The target was an Sm domain-containing protein from Agaricomycetes.

Target sequence: MDSTAHVAPEEAFEFLKSTLRLTYRITIQDGRIFLGNFACIDKQKNMILSNTYEYRANEPKGRYVGLIMIPWRWVVKAEVQSVI

Starting nanobody, numbered sequentially along the chain: QVKLQESGGGLVQPGGSLRLSCASSVPISRYKSMGWYRQAPGKQRELVAGISRDGKIKYADSVKGRFTISRDDAKNTVFLQMNSLTTEDTAVYYCNADVDVEDMGISYWGQGTQVTVSS

The predicted pose of the binder on its target:
């Protein structure tokens, strides 16, 4: 589903900030998946995840990687379950 | 904070109808798009219907002509009208909203509402 409309930069960051402390499932450019808690975002637009597990294709289970930094430009897909 | 709450699921006989609602805690005009996905046991989650901010609509082939997605910006709600239901439509239905933060996409998912079609 495509749209040409833009959200103002300040408004878009409020969406991101609203997910602080939530668990993200992040897929990056090389296909790896990171499942971790969104701890913060820095001024260089790196997402910092804590308590993070890394999953690779054909791996039987994830690998604990702890605190990691993911440049958001590497993110192919970011998913979060909303709070009720 | 973004909250998506589905309602309207339940048990219905084949040929029946249900109307799902997804209420958003923020104005739905702020999302790039919203939609409905479904997941049956043992199957992958699949798109059912989507509606973009500018009003473009897309349906899965399996539901065209039977399902209608709509939005009510004043109520911050997206609806899925499901008619002529069959047992093949049995699944958990999830509300989804997509937003872009510059060039990064974030997908928000609701908790899901069960739809069961059985005789």
């Amino acid at each position: 589903m495509d749209s040409t409309a833009h959200v103002a930069p300040e408004e878009a960051f409020e969406f991101l900030k609203s997910t602080l402390r939530l668990t993200y499932r992040i897929t990056i450019q090389d296909g790896r998946i990171f499942l971790g808690n969104f701890a913060c975002i820095d001024k260089q637009k790196n997402m910092i995840l804590s308590n993070t597990y890394e999953y690779r294709a054909n791996e039987p289970k994830g690998r604990y990687v702890g605190l990691i930094m993911i440049p958001w430009r590497w993110v192919v897909k970011a998913e979060v379950q909303s709070v009720i | 904070q973004v909250k998506l709450q589905e309602s309207g699921g339940g048990l219905v006989q084949p040929g029946g109808s249900l109307r799902l609602s997804c209420a958003s805690s923020v104005p739905i005009s702020r999302y790039k798009s919203m939609g409905w996905y479904r997941q049956a046991p043992g199957k992958q989650r699949e798109l059912v219907a989507g509606i973009s901010r500018d009003g473009k609509i897309k349906y899965a082939d399996s539901v065209k002509g039977r399902f209608t997605i709509s939005r009510d910006d004043a109520k911050n709600t997206v609806f899925l009208q499901m008619n002529s239901l069959t047992t093949e439509d049995t699944a958990v239905y999830y509300c989804n909203a997509d937003v872009d933060v510059e060039d990064m996409g974030i997908s928000y998912w609701g908790q899901g509402t069960q739809v069961t079609v059985s005789s």

The structures and binding effects described here, however plausible, were computed rather than measured.

The first candidate combined E102→W and M104→T in the binder's CDR3 and, from what the model said, likely enhanced binding. E102 had formed a salt bridge with target K45 and rested against W72. Tryptophan gave up the bridge but still touched both residues, and reached target A12, F13, L16 and I41, a hydrophobic patch suited to a large ring. At 104, threonine lost methionine's contact with target M47, stayed against W72 and V75, and hydrogen-bonded to both. Nearby, binder V101 and G105 gained backbone hydrogen bonds to target W72 and A78, respectively. Neither mutation could be credited alone, and both were carried forward in the new incumbent.

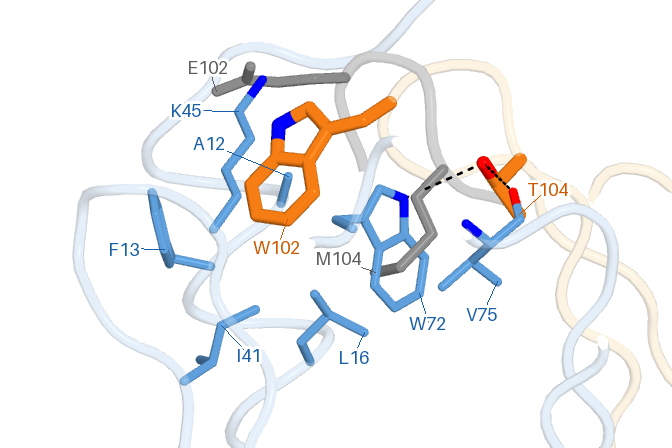
E102→W and M104→T beside target A12, F13, L16, I41, K45, W72 and V75, with old side chains in gray, new ones in orange and target residues in blue. Each close-up shows one of several predicted models, with close polar atoms joined by dashes; a bond that most other predictions lack is treated as absent in the text.

The binder bearing D100→S, also in CDR3, was predicted to hold the target about as well as the incumbent. Serine kept aspartate's contact with target H6 and added a backbone hydrogen bond to V7. That bond to the target's N-terminal segment brought no evident benefit, and D100 was retained.

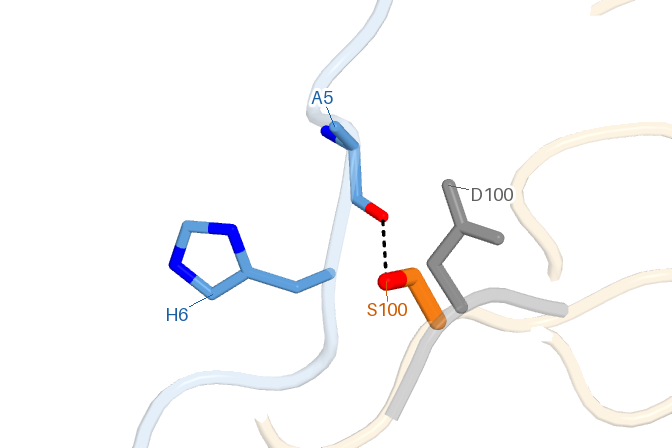
D100→S beside target A5 and H6.

According to the structural model, T104→F with I106→K greatly decreased binding. The candidate could not be placed reliably on the target, so its contacts were unknown. In the incumbent, T104 fitted against target W72 and V75, and I106 against W72 and A78. A rigid ring may have been too bulky for the first site, or a charge too costly to bury in the second. Both mutations were discarded.

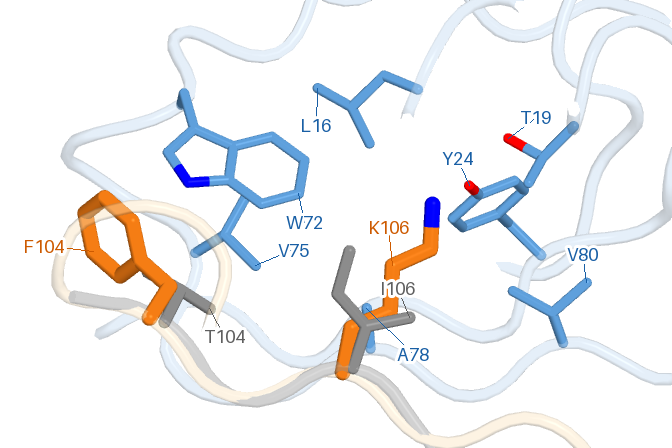
T104→F and I106→K, laid onto the incumbent's pose, with target L16, T19, Y24, W72, V75, A78 and V80.

Pairing W102→F with D103→G likely had little effect on binding, from what the model said. Phenylalanine covered most of the same target patch, losing I41 and gaining P9, which suggested that either aromatic ring could serve. Glycine gave up the hydrogen bond from D103 to target H6 and made no lasting contact in its place. The incumbent stood.

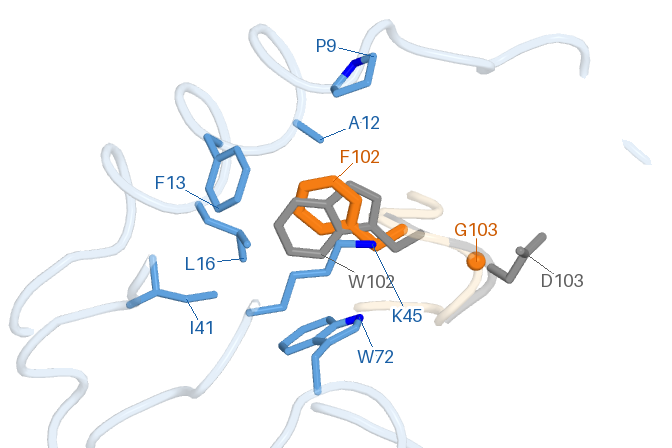
W102→F and D103→G with target P9, A12, F13, L16, I41, K45 and W72.

A candidate carrying R30→L in CDR1 and D103→N in CDR3 was expected to bind about as well as the incumbent. Leucine could not keep arginine's salt bridge with target E11 and only grazed H6, while asparagine lost the hydrogen bond to H6. These polar contacts were probably worth little, as is common where water competes for them. Neither mutation was kept.

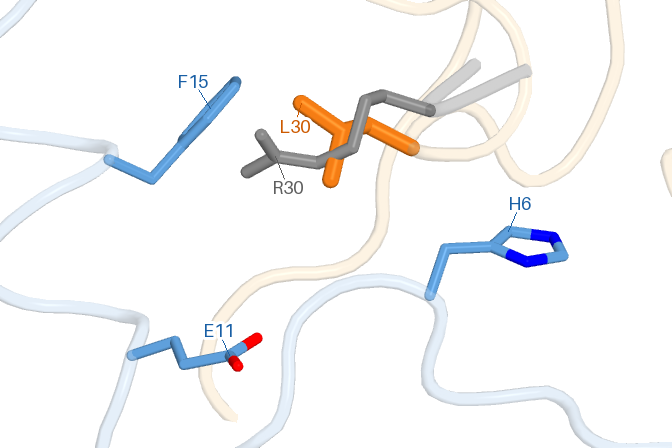
R30→L near target H6, E11 and F15.

In the structural model, D103→F together with T104→I left binding essentially unaffected. Phenylalanine found no stable partner on the target. Isoleucine lost threonine's hydrogen bonds but remained against target W72 and V75 and reached K77, suggesting that nonpolar contact could substitute for those bonds. The incumbent was unchanged.

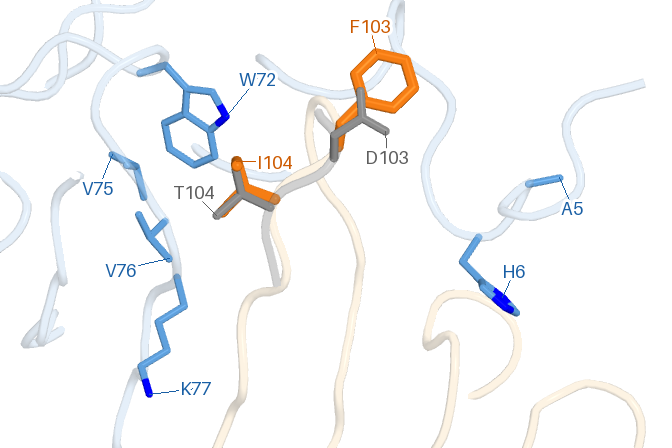
T104→I and D103→F with target A5, H6, W72, V75, V76 and K77.

The CDR3 mutations V101→I and S107→P, the model indicated, likely diminished binding severely. No dependable complex emerged. In the incumbent, V101 touched target L16, and S107 paired its backbone with A78 and V80 of a target strand. Proline lacks the amide hydrogen needed for such pairing and restricts the backbone, making it the more plausible cause, although it was not tested alone. The pair was rejected.

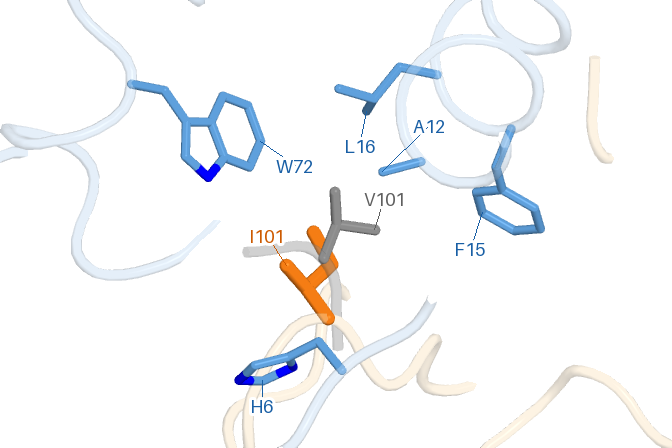
V101→I, laid onto the incumbent's pose, with target H6, A12, F15, L16 and W72.

The binder bearing V101→L and S107→E was predicted to hold the target less well than the incumbent. Leucine kept the contact with target L16 and the backbone bond to W72, and also reached V7, A12 and F15. Glutamate preserved the strand pairing but placed its negative charge close to target E79, and binder Q1 lost contact with target L22. Charge repulsion may have outweighed the wider hydrophobic contact, though a poor fit of leucine could not be excluded. Neither mutation was adopted.

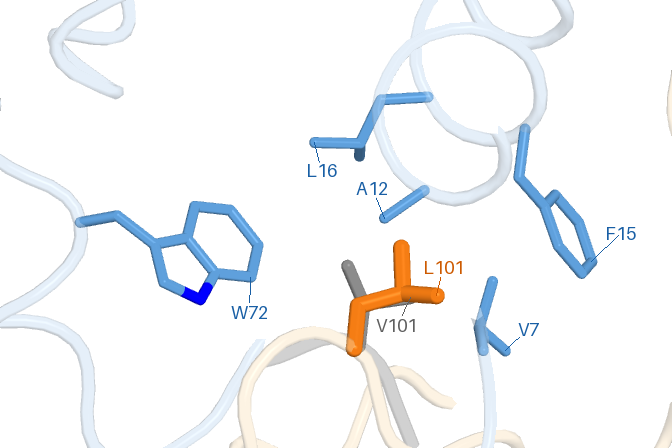
V101→L with target V7, A12, F15, L16 and W72.

According to the structural model, D100→A with I106→L made little difference to binding. Alanine, like serine before it, touched target H6 and gained the backbone bond to V7, again suggesting that the acid at 100 was dispensable. Leucine stayed against target A78 but exchanged W72 for F15 and Y24, apparently trading one set of nonpolar contacts for an equivalent one. The incumbent remained.

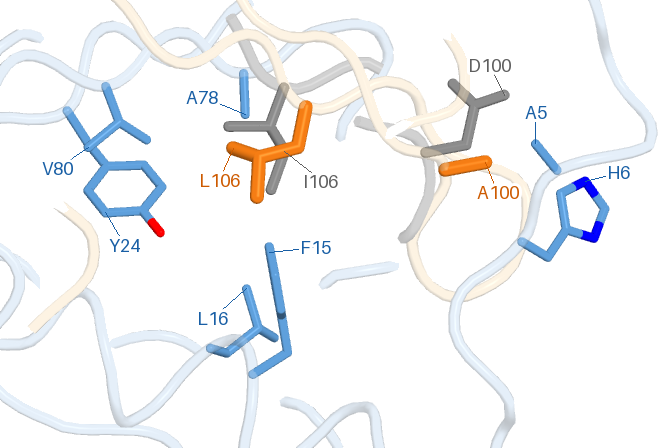
I106→L and D100→A with target A5, H6, F15, L16, Y24, A78 and V80.

From what the model said, D103→Q likely had no appreciable effect on binding. Glutamine lost the hydrogen bond to target H6 and formed no persistent replacement. Tested alone, it supported what the paired mutations had suggested: the side chain at 103 contributed little. Aspartate was left in place.

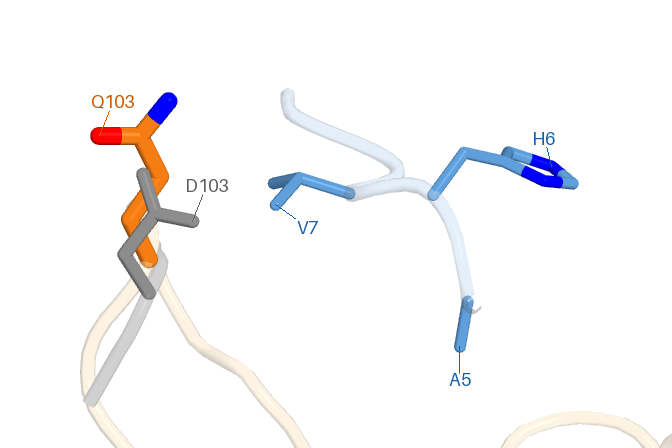
D103→Q near target A5, H6 and V7.

The binder bearing T104→V was predicted to hold the target better than the incumbent. Valine has nearly the shape of threonine, with a methyl group in place of the hydroxyl. It gave up the hydrogen bonds to target W72 and V75, stayed against both and added K77, while binder V101 also came to touch W72. The site seemed to favor a compact nonpolar group, perhaps because the hydroxyl's bonds had barely repaid the cost of removing it from water. The similar contacts of isoleucine had brought no gain, but it was larger and had been accompanied by D103→F. V104 entered the incumbent.

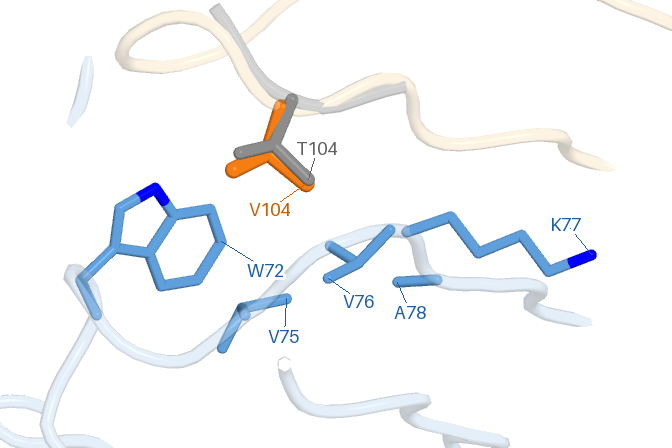
T104→V with target W72, V75, V76, K77 and A78.

In the structural model, R53→K in CDR2 combined with W102→D decreased binding. R53 had hydrogen-bonded to the backbone of target T4 and lain against T4 and A5, whereas lysine made no sustained contact. Aspartate restored a salt bridge with target K45 and still touched W72, but abandoned A12, F13, L16 and I41. Uncovering that hydrophobic patch was a likely cause, consistent with the first candidate, although the loss of R53 may have contributed. Both mutations were dropped.

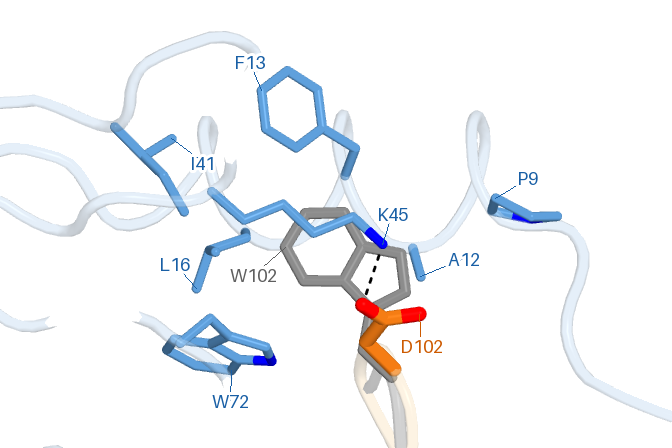
W102→D with target P9, A12, F13, L16, I41, K45 and W72.

The mutation I106→V, by the model's account, likely left binding much as it was. Though shorter by one carbon, valine still touched target W72 and A78, while binder Y108 lost its contact with target F15. Position 106 thus appeared to tolerate modest variation among aliphatic side chains. Isoleucine was retained.

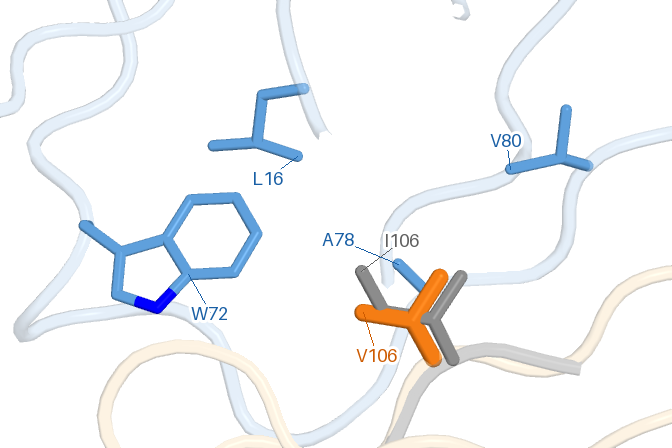
I106→V with target L16, W72, A78 and V80.

A candidate bearing V101→I and Y108→F, both in CDR3, was expected to bind better than the incumbent. Isoleucine kept valine's contacts with target F15, L16 and W72, including the backbone bond, and exchanged V7 for A12 on the helix. Phenylalanine touched the same target residues as tyrosine: F15, T19 and V80. A fuller fit at 101 or removal of a hydroxyl from nonpolar surroundings could have explained the gain, but the two were not separated. The result also strengthened the case against proline in the earlier candidate containing I101. Both mutations joined the incumbent.

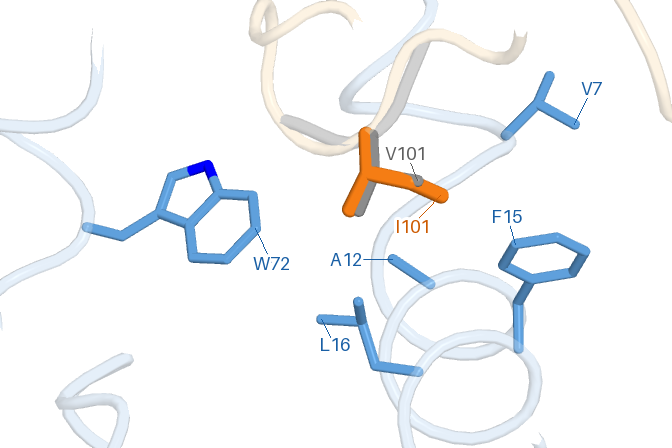
V101→I with target V7, A12, F15, L16 and W72.

According to the structural model, Y31→W in CDR1 with V99→A in CDR3 left binding about the same. Both positions touched target F15 before and after, although one side chain grew and the other shrank. Either this edge of the interface was tolerant of size or the effects offset each other. The incumbent was kept.

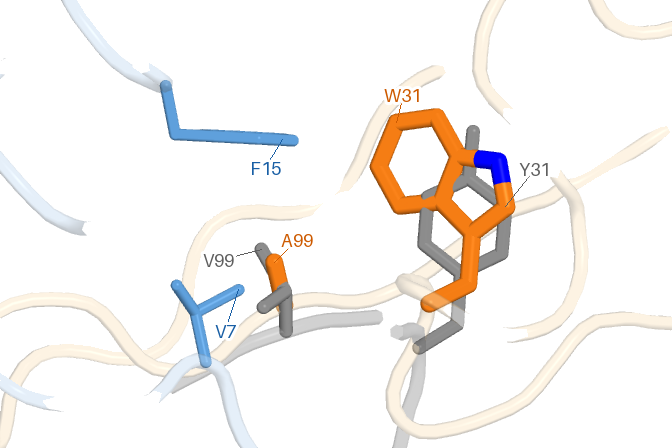
V99→A and Y31→W with target V7 and F15.

From what the model said, I106→W with S107→I likely diminished binding greatly. Tryptophan left target W72, kept A78 and spread across L16, T19, Y24 and V80. Isoleucine preserved the strand pairing and added contact with target K77 and E79. Elsewhere, however, binder Q1 lost target L22, V2 lost its backbone bond to S18, and I101 lost A12. The added bulk may have wedged the binder away from the helix, so that wider local contact came with a poorer overall fit. Neither mutation was kept.

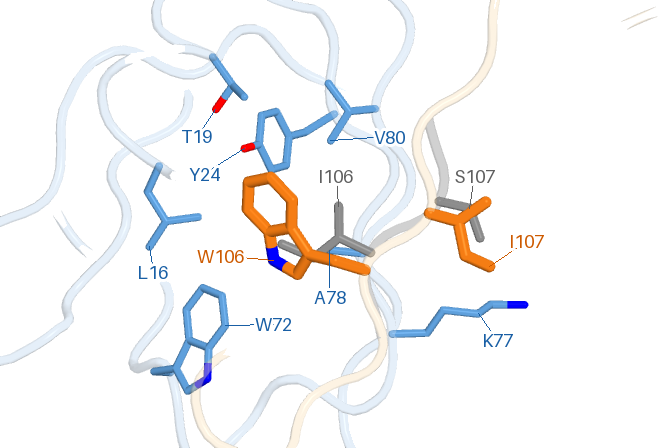
I106→W and S107→I with target L16, T19, Y24, W72, K77, A78 and V80.

The best design overall therefore differed from the start by V101→I, E102→W, M104→V and Y108→F. It was predicted to bind far better than the starting nanobody, with a confidently modelled interface.

Final sequence: QVKLQESGGGLVQPGGSLRLSCASSVPISRYKSMGWYRQAPGKQRELVAGISRDGKIKYADSVKGRFTISRDDAKNTVFLQMNSLTTEDTAVYYCNADVDIWDVGISFWGQGTQVTVSS

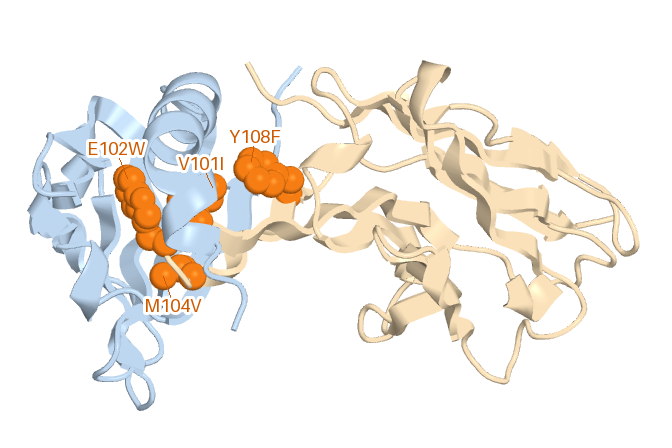
The whole final complex, with the target in pale blue, the binder in pale orange and the side chains that differ from the start as orange spheres.

Taken together, the predictions favored a binder whose CDR3 paired with the target's strand while covering the neighboring hydrophobic surface. The backbones of binder G105, S107 and W109 carried that pairing with target A78, V80 and S82. Among side chains, the favored pattern was an aromatic ring at 102 against target A12, F13, L16 and W72, and a compact nonpolar residue, best of all valine, at 104 against W72, V75 and K77. Isoleucine at 101 and phenylalanine at 108 were favored as a pair around target F15. Position 106 accepted isoleucine, leucine or valine, and no replacement improved on serine at 107. Positions 100 and 103 were permissive, and their contacts with the target's N-terminal segment seemed to matter little.

With the caution that each was tested alongside another mutation, the predictions argued against an acid at 102, phenylalanine at 104, lysine or tryptophan at 106, and proline, glutamate or isoleucine at 107. Close nonpolar fit beside an undisturbed strand pairing appeared to count for more than added charge or bulk.